A protein surface that mixes charged side chains with small hydrophobic patches poses a chemical problem: a binder has to cover the greasy parts while compensating any charge it takes away from water. The target here, an archaeal DUF211 domain-containing protein, offered such a surface across its helices and their adjoining loops.

Target sequence: MGETTTTVRIRRLVLDVLKPHQPRMDVLAYAVAELAGVNSVNLTRTETDSSTEGIVVTIVGDNLIYKDIENVLRDYGSSIHSVDEVVAGEQIIDSVALPDEEER

The binder was an antibody Fv, starting from this sequence: VH: EVQLVQSGAEVKKPGASVKVSCKASGYGFDYRAIHWVRQAPGQGLEWIGGIVALDGWTYYRRKFQGRVTMTADTSTSTVYMELSSLRSEDTAVYYCARLSAGKDTGINTFDYWGQGTLVTVSS VL: DVQVTQSPSSLSASVGDRVTITCRSSQSIDDDDGSNRLSWYLHKPGKAPQLLIYDVSSRLSGVPDRFSGSGSGTDFTLTISSLQPEDFATYYCLQRHDLLATFGQGTKVEIK

Modelled complex:
């Protein structure tokens, strides 16, 4: 079958996530990193209030399944506020520098 | 190789408390959640709650809120579930179960279970 | 709380029969894809429950092809295409909703 020759998949996601103060960031990072298709994950806190934290979740992998990621986050009390970056393709690219014309 | 081994059967009187232990081995205990499920005689499975071992973060079904306390001891890889103010309807087999990770058996499942602990509450 | 109702509560069947068990949730927390939040378990007296199906339709490794799961939204089905002697047990669906989980009340499959 020729289906396997077109392995376009989600390779990178950057998510703006609202997290309760528990669990700890390292617990949540481990949970996301244990998903099949995930190679690495970064959680960076952007803001904190009395009951929640804003975090940026950057996920890189060979086959990212958005619903799996969303479900793991929900299993740990977190929710996706926005999807800030998506990379799809047959290979992963680094964070893209915008074309010169568009930066102006 | 993943194992969850529970403490032995208990007999309690109404109004007492029971504390059931679940010792884990064969995986990274600290970062995984353990959930508790029970089955009363002639009844179905009932989910009670869960705990993340590392930070002791707990979440319980509303029905058990205020009567159940789960704790974890990372030095012994053991979780505990304590149920207070026991009633006859709390007679059940209590199971601990590991919350799955996506690389194992998908997410939102219980992939490994303890052998069960019979708790009998008799008047 | 989310309520999860299985149907039927029990059934009698013969070896070789096709068995269908349904699971209905009072509401879907994940309307766009329920596949990652529903699982099916087999339970025999004196043993711990065993996972059969996860993510609505994915068989656990080692589970025979005769078991299949389907459904979406609030309605889900476990089908055993040709019942075998070892399949007489009680079957449960489990729905996760955020941090919480709810089992259906169970379906006892008995030998006719």
């Amino acid at each position: 079958m020729g289906e396997t020759t077109t392995t376009v998949r989600i390779r990178r996601l950057v998510l703006d996530v609202l997290k309760p103060h528990q669990p700890r960031m390292d617990v949540l990072a481990y949970a996301v990193a244990e998903l099949a298709g995930v190679n690495s994950v970064n959680l960076t806190r952007t803001e904190t209030d009395s009951s929640t934290e804003g975090i940026v979740v950057t996920i890189v992998g060979d086959n990212l399944i958005y619903k799996d990621i969303e479900n793991v986050l929900r299993d740990y009390g977190s929710s996706i506020h926005s999807v800030d970056e998506v990379v799809a393709g047959e290979q992963i690219i680094d964070s893209v520098a915008l074309p010169d014309e568009e930066e102006r | 190789e993943v194992q969850l081994v529970q403490s032995g059967a208990e007999v309690k009187k109404p109004g007492a408390s029971v504390k059931v232990s679940c010792k884990a081995s064969g995986y990274g205990f600290d970062y995984r959640a353990i959930h508790w499920v029970r089955q009363a005689p002639g009844q179905g499975l009932e989910w009670i709650g869960g705990i993340v071992a590392l930070d002791g973060w707990t979440y319980y079904r509303r029905k058990f809120q205020g009567r159940v306390t789960m704790t974890a001891d990372t030095s012994t890889s053991t979780v505990y579930m304590e149920l207070s103010s026991l009633r006859s309807e709390d007679t059940a087999v209590y199971y601990c179960a590991r919350l799955s990770a996506g690389k194992d058996t998908g997410i939102n499942t219980f992939d490994y279970w303890g052998q069960g602990t019979l708790v009998t509450v008799s008047s | 709380d989310v309520q999860v109702t299985q149907s039927p509560s029990s059934l009698s069947a013969s070896v070789g029969d096709r068995v269908t068990i349904t699971c209905r949730s009072s509401q879907s927390i994940d309307d766009d894809d329920g596949s990652n939040r529903l699982s099916w378990y087999l339970h025999k007296p004196g043993k711990a429950p065993q996972l059969l199906i996860y993510d609505v339709s994915s068989r656990l490794s080692g589970v025979p092809d005769r078991f299949s799961g389907s459904g979406s939204g609030t309605d889900f089905t476990l089908t055993i295409s040709s019942l075998q002697p070892e399949d007489f047990a009680t079957y449960y669906c489990l729905q996760r909703h955020d941090l919480l989980a709810t089992f259906g009340q169970g379906t006892k499959v008995e030998i006719k």

Binder residues are marked HC for the heavy chain or LC for the light chain, and are numbered sequentially along each chain, not by an antibody scheme. None of these binders was made or assayed, so every structure and binding effect is a prediction. Each design was compared with the parent, the best design up to that point.

## Design 1: HC W57N

HC W57N yielded a far looser predicted binder than the parent. In CDR-H2, the tryptophan had rested against target Q22, P23 and Y76, whereas the asparagine variant could not be placed reliably. Proline and tyrosine rings are good partners for a broad indole, and a small polar amide probably could not replace that surface. The tryptophan stayed.

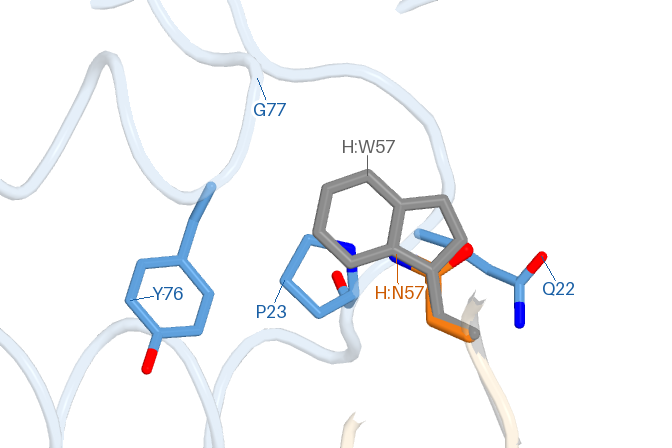
HC W57N laid onto the parent's pose, with the old side chain gray, the new one orange, and target Q22, P23, Y76 and G77 blue. In every panel, a dashed line is a polar contact in that particular model; a bond that most other predictions lack is treated as absent in the text.

## Design 2: HC R32K

HC R32K was predicted to render the binder far less potent. The CDR-H1 arginine had formed a salt bridge with target E34, and with lysine no convincing pose emerged. Since the charge was unchanged, arginine's reach or its hydrogen-bonding geometry may have mattered, either at the target or within the antibody. The edit was dropped.

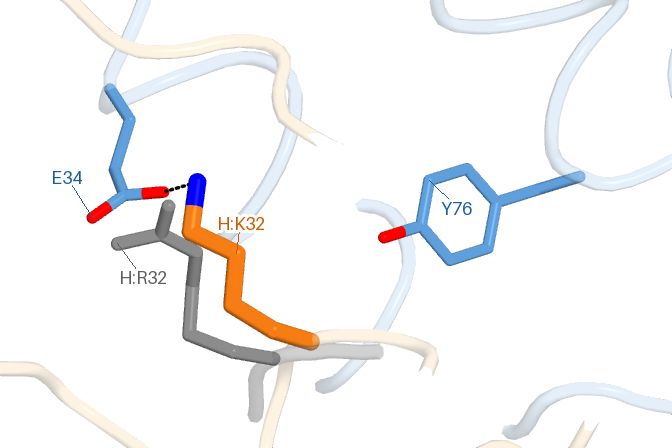
HC R32K with target E34 and Y76.

## Design 3: HC W57Q

The edit was HC W57Q, and the modelled hold on the target became far looser. The parent's packing against target Q22, P23 and Y76 gave way to an uncertain pose. Glutamine is a methylene longer than asparagine, yet both fared badly, suggesting that the position needed the ring's bulk. The parent stood.

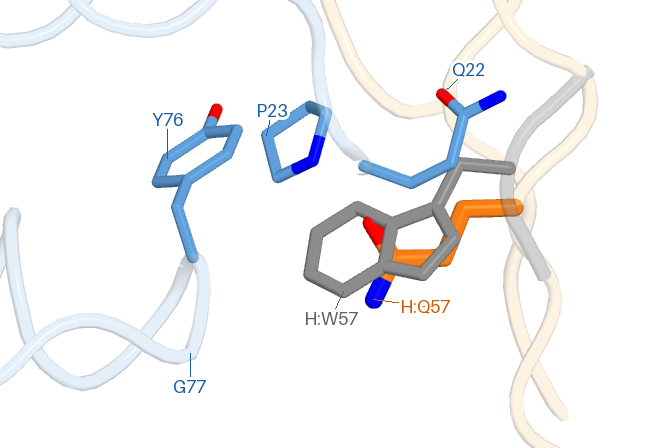
HC W57Q beside target Q22, P23, Y76 and G77.

## Design 4: HC Y31L

HC Y31L gave a much looser computed binder and was discarded. This CDR-H1 tyrosine had lain across target D26, V27 and Y30 on a helix, while the leucine variant had no dependable placement. Hydrophobicity alone was apparently insufficient, perhaps because a branched side chain covers that surface less well than a flat ring.

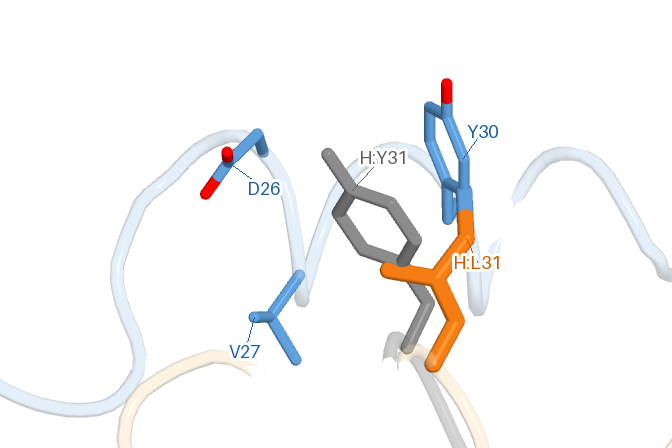
HC Y31L with target D26, V27 and Y30.

## Design 5: HC K103Y

HC K103Y made the binder less potent in the prediction, so lysine remained. This CDR-H3 residue had leaned on target E34 and shared a backbone-to-backbone hydrogen bond with it. Tyrosine has the same backbone groups, but it may have disturbed the loop or removed a useful charge near the acid. The variant's pose was too uncertain to tell.

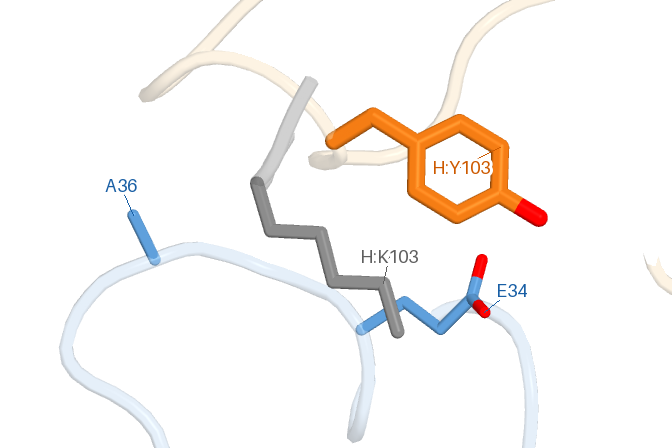
HC K103Y near target E34 and A36.

## Design 6: HC I107L

With HC I107L, the predicted hold was neither tighter nor looser. Leucine met target L35, D68 and V72 just as the CDR-H3 isoleucine had, suggesting that this patch accepted either branching pattern. The salt bridge from HC R32 to target E34 disappeared without evident cost. The edit was not carried forward.

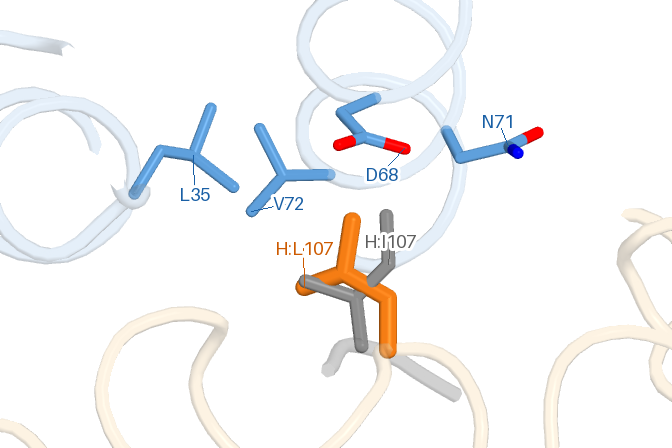
HC I107L among target L35, D68, N71 and V72.

## Design 7: LC L99T

LC L99T yielded a tighter predicted binder and became the parent. In CDR-L3, leucine had contacted target D75, Y76 and G77, whereas threonine touched only Y76. HC R32 also lost its salt bridge to target E34. These losses did not explain the gain, although a smaller, more polar side chain may have sat more comfortably near an acid and a backbone turn.

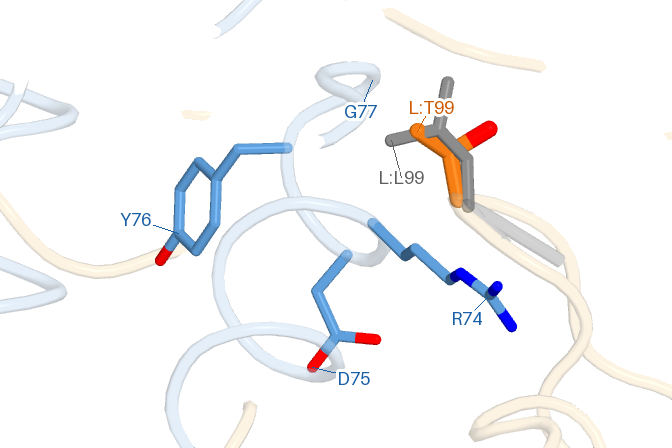
LC L99T with target R74, D75, Y76 and G77.

## Design 8: LC D33L

LC D33L left the binder about equally potent in the model and was not kept. The CDR-L1 aspartate had only grazed target K67 and R74, and leucine merely brushed target E70. Exchanging a charge for a hydrocarbon probably mattered little because neither side chain was much engaged.

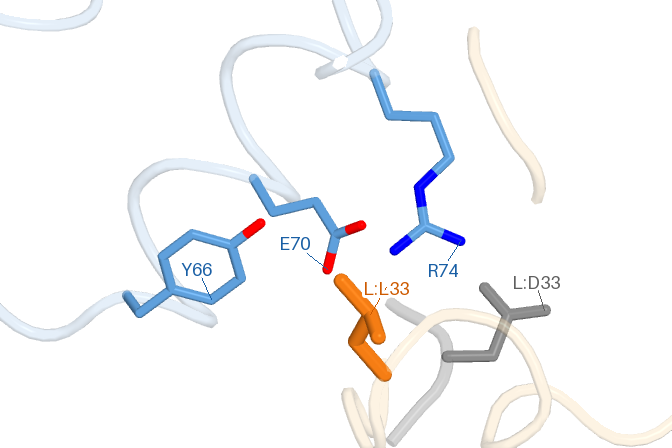
LC D33L near target Y66, E70 and R74.

## Design 9: LC D31K

The edit was LC D31K, and the computed hold stayed about the same. Neither aspartate nor lysine at this CDR-L1 position made a persistent contact with the target, which would explain why even a charge reversal went unnoticed. The parent was retained.

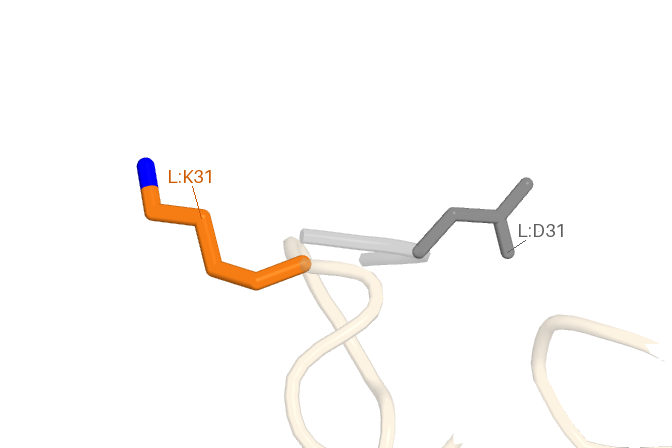
LC D31K, with the parent laid onto the new pose and no target residue near enough to draw.

## Design 10: HC N108G

HC N108G produced a tighter modelled binder and was carried forward. The CDR-H3 asparagine had hardly reached target D75, but glycine formed a backbone hydrogen bond to it, and the salt bridge between HC R32 and target E34 returned. Glycine has no side chain and permits unusual backbone angles, so it may have let the loop bring its main chain closer to the acid.

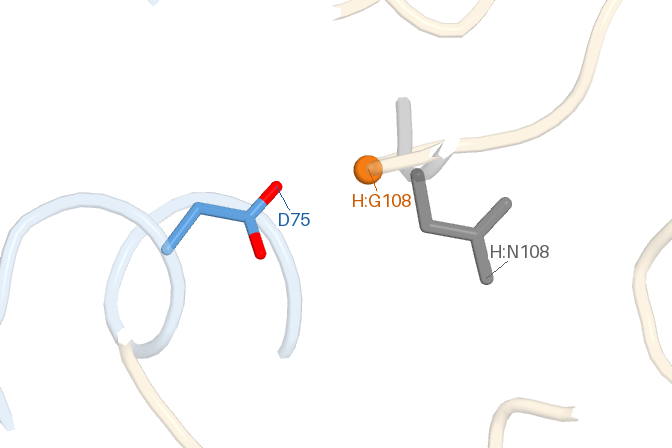
HC N108G beside target D75.

## Design 11: HC V52W

HC V52W was predicted to make the binder far less potent. The CDR-H2 valine had nestled against target V27 and Y76, while tryptophan met D75 and Y76 instead. Elsewhere, HC Y31 lost contact with target D26, and both HC R32 and HC A101 let go of target E34. Such scattered losses suggested that the indole was too large and displaced neighbouring loops. Valine stayed.

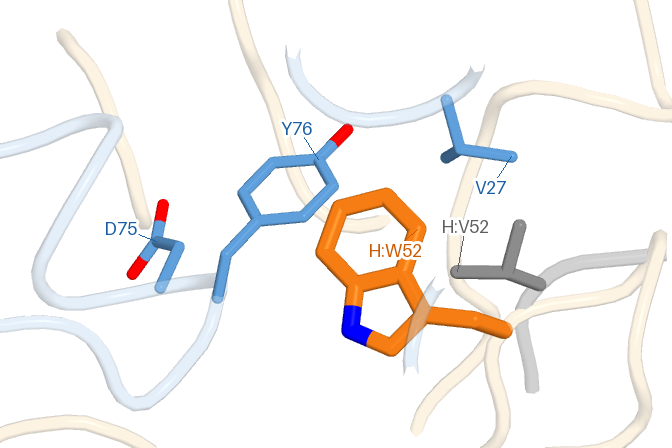
HC V52W with target V27, D75 and Y76.

## Design 12: HC A101L

With HC A101L, the predicted hold became tighter, and this design became the parent. The CDR-H3 alanine had touched only target E34, whereas leucine also reached target A31 and V72, plausibly filling hydrophobic space that a methyl group had left empty. HC Y31 gained a backbone hydrogen bond to target Y76, and HC W57 extended onto target G77, although HC G108 lost its hydrogen bond to target D75.

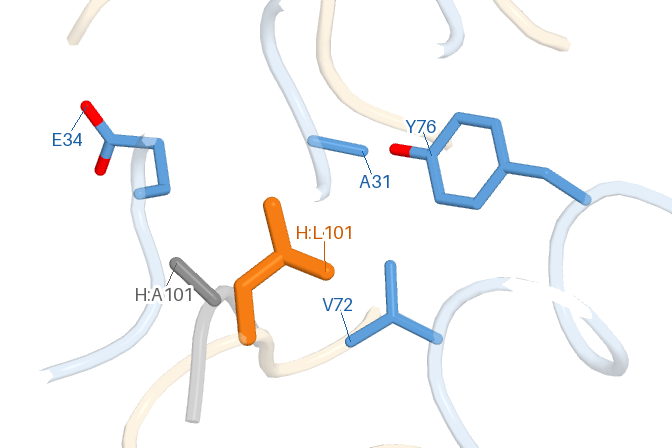
HC A101L among target A31, E34, V72 and Y76.

## Design 13: LC D33N

LC D33N yielded a binder computed to be about equivalent to the parent, and it was set aside. In this parent the aspartate had no lasting target contact, and asparagine only skimmed target E70. As with leucine earlier, removing a charge at the rim seemed to matter little.

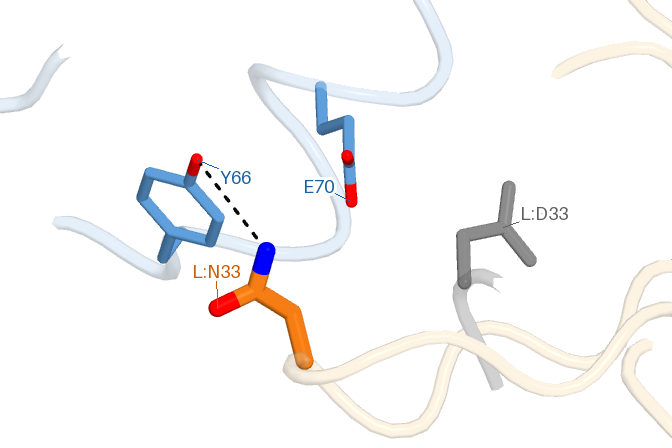
LC D33N near target Y66 and E70, with the parent laid onto the new pose.

## Design 14: LC R96L

LC R96L rendered the binder far less potent in the prediction, so arginine was kept. This CDR-L3 residue had formed a salt bridge with target D75, which leucine scarcely reached. The HC Y31 hydrogen bond to target Y76 vanished, as did the contacts of HC W57 with target G77 and HC L99 with target D75. A new salt bridge from LC D98 to target R74 did not compensate. Covering a carboxylate without a partner is costly, and that probably contributed here.

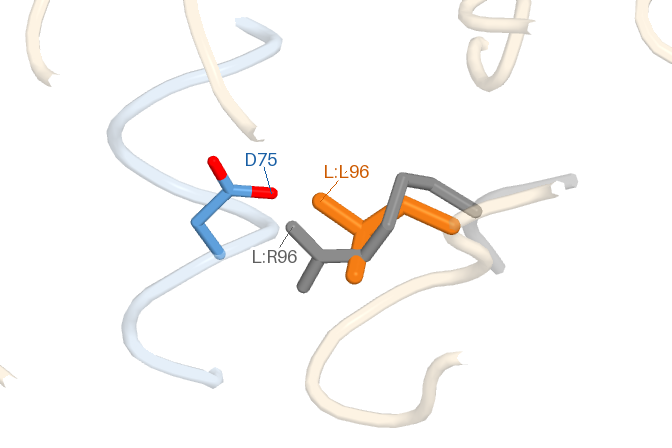
LC R96L beside target D75.

## Design 15: LC R37Y

The edit was LC R37Y, and the modelled hold loosened. The CDR-L1 arginine had rested on target N71 and formed a salt bridge with target D75. Tyrosine kept the N71 contact and hydrogen-bonded to its backbone, but gave up the bridge. HC L101 gained contact with target Y30, while HC Y31, W57 and L99 suffered the same losses as in the previous design. A neutral hydrogen bond was apparently a poor exchange for the charge pair, and the parent stood.

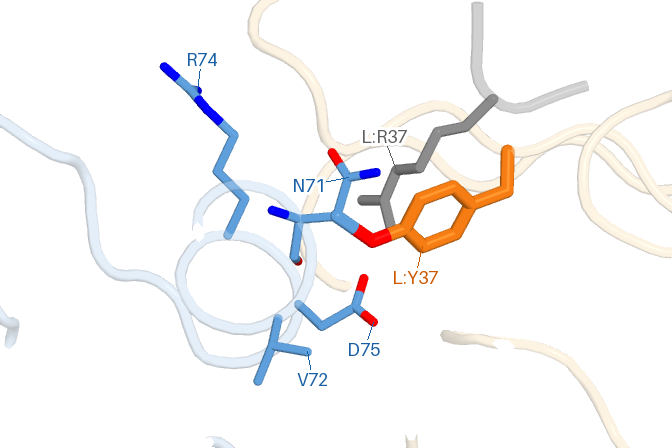
LC R37Y with target N71, V72, R74 and D75.

## Design 16: HC L99N

HC L99N gave a looser predicted binder and was dropped. The CDR-H3 leucine had packed against target D75. Asparagine hydrogen-bonded to that acid instead, and HC L101 lost touch with target V72. An amide must shed water to make such a bond, so the net gain may have been too small to repay the lost packing.

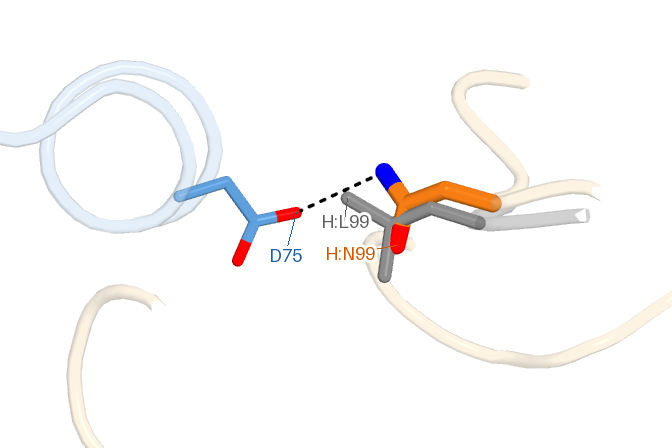
HC L99N beside target D75.

## Design 17: HC V52I

HC V52I was expected to leave the binder about equally potent, and it was not adopted. Isoleucine kept valine's contact with target Y76 but traded target V27 for P23. HC D55 gained a hydrogen bond to target Q22, while HC L54 slipped off target V27. The site seemed able to absorb an extra carbon, though not the bulk of tryptophan.

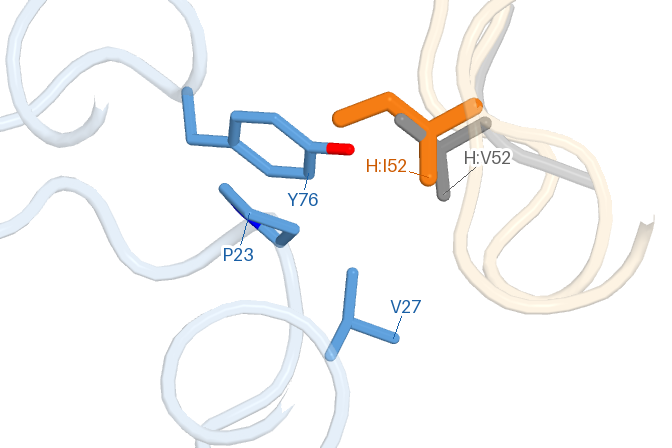
HC V52I with target P23, V27 and Y76.

## What the predictions favored

The best overall was design 12, which combined LC L99T with HC A101L/N108G and was predicted to bind far better than the start.

Its sequence: VH: EVQLVQSGAEVKKPGASVKVSCKASGYGFDYRAIHWVRQAPGQGLEWIGGIVALDGWTYYRRKFQGRVTMTADTSTSTVYMELSSLRSEDTAVYYCARLSLGKDTGIGTFDYWGQGTLVTVSS VL: DVQVTQSPSSLSASVGDRVTITCRSSQSIDDDDGSNRLSWYLHKPGKAPQLLIYDVSSRLSGVPDRFSGSGSGTDFTLTISSLQPEDFATYYCLQRHDTLATFGQGTKVEIK

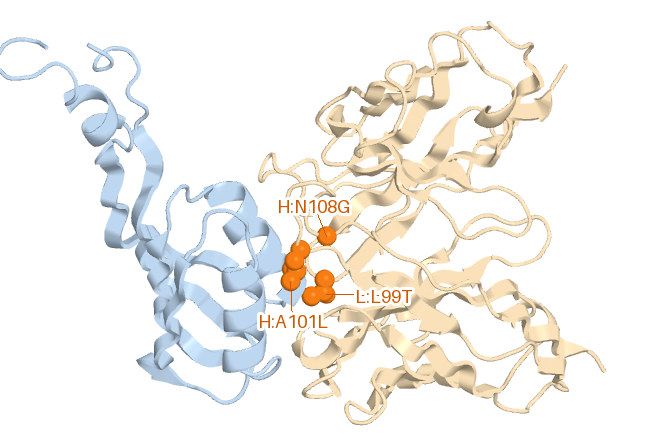
The whole final complex, with the target pale blue, the binder pale orange, and the side chains that differ from the start as orange spheres.

The predictions favored aromatic rings at HC Y31, over target D26, V27 and Y30, and at HC W57, against target P23 and Y76. Nearby, HC L54 covered target V27 and HC D55 hydrogen-bonded to the target loop at Q22 and R24, though neither was varied. Aliphatic side chains did best when sized to their space: valine or isoleucine at HC 52, leucine at HC 99 and HC 101, and isoleucine or leucine at HC 107.

Around target D75, the models favored salt bridges from both LC R37 and LC R96, with small residues close by, namely glycine at HC 108 and threonine at LC 99. HC R32 and HC K103 also outperformed their replacements, although neither appeared among the final design's main contacts.

The edits to avoid were those that removed the aromatic rings, crowded HC 52, or exchanged a charge pair or packing at target D75 for a neutral hydrogen bond. Edits at the peripheral LC 31 and LC 33 made little predicted difference. In these models, the target wanted close-fitting hydrophobic cover and positive partners for its D75.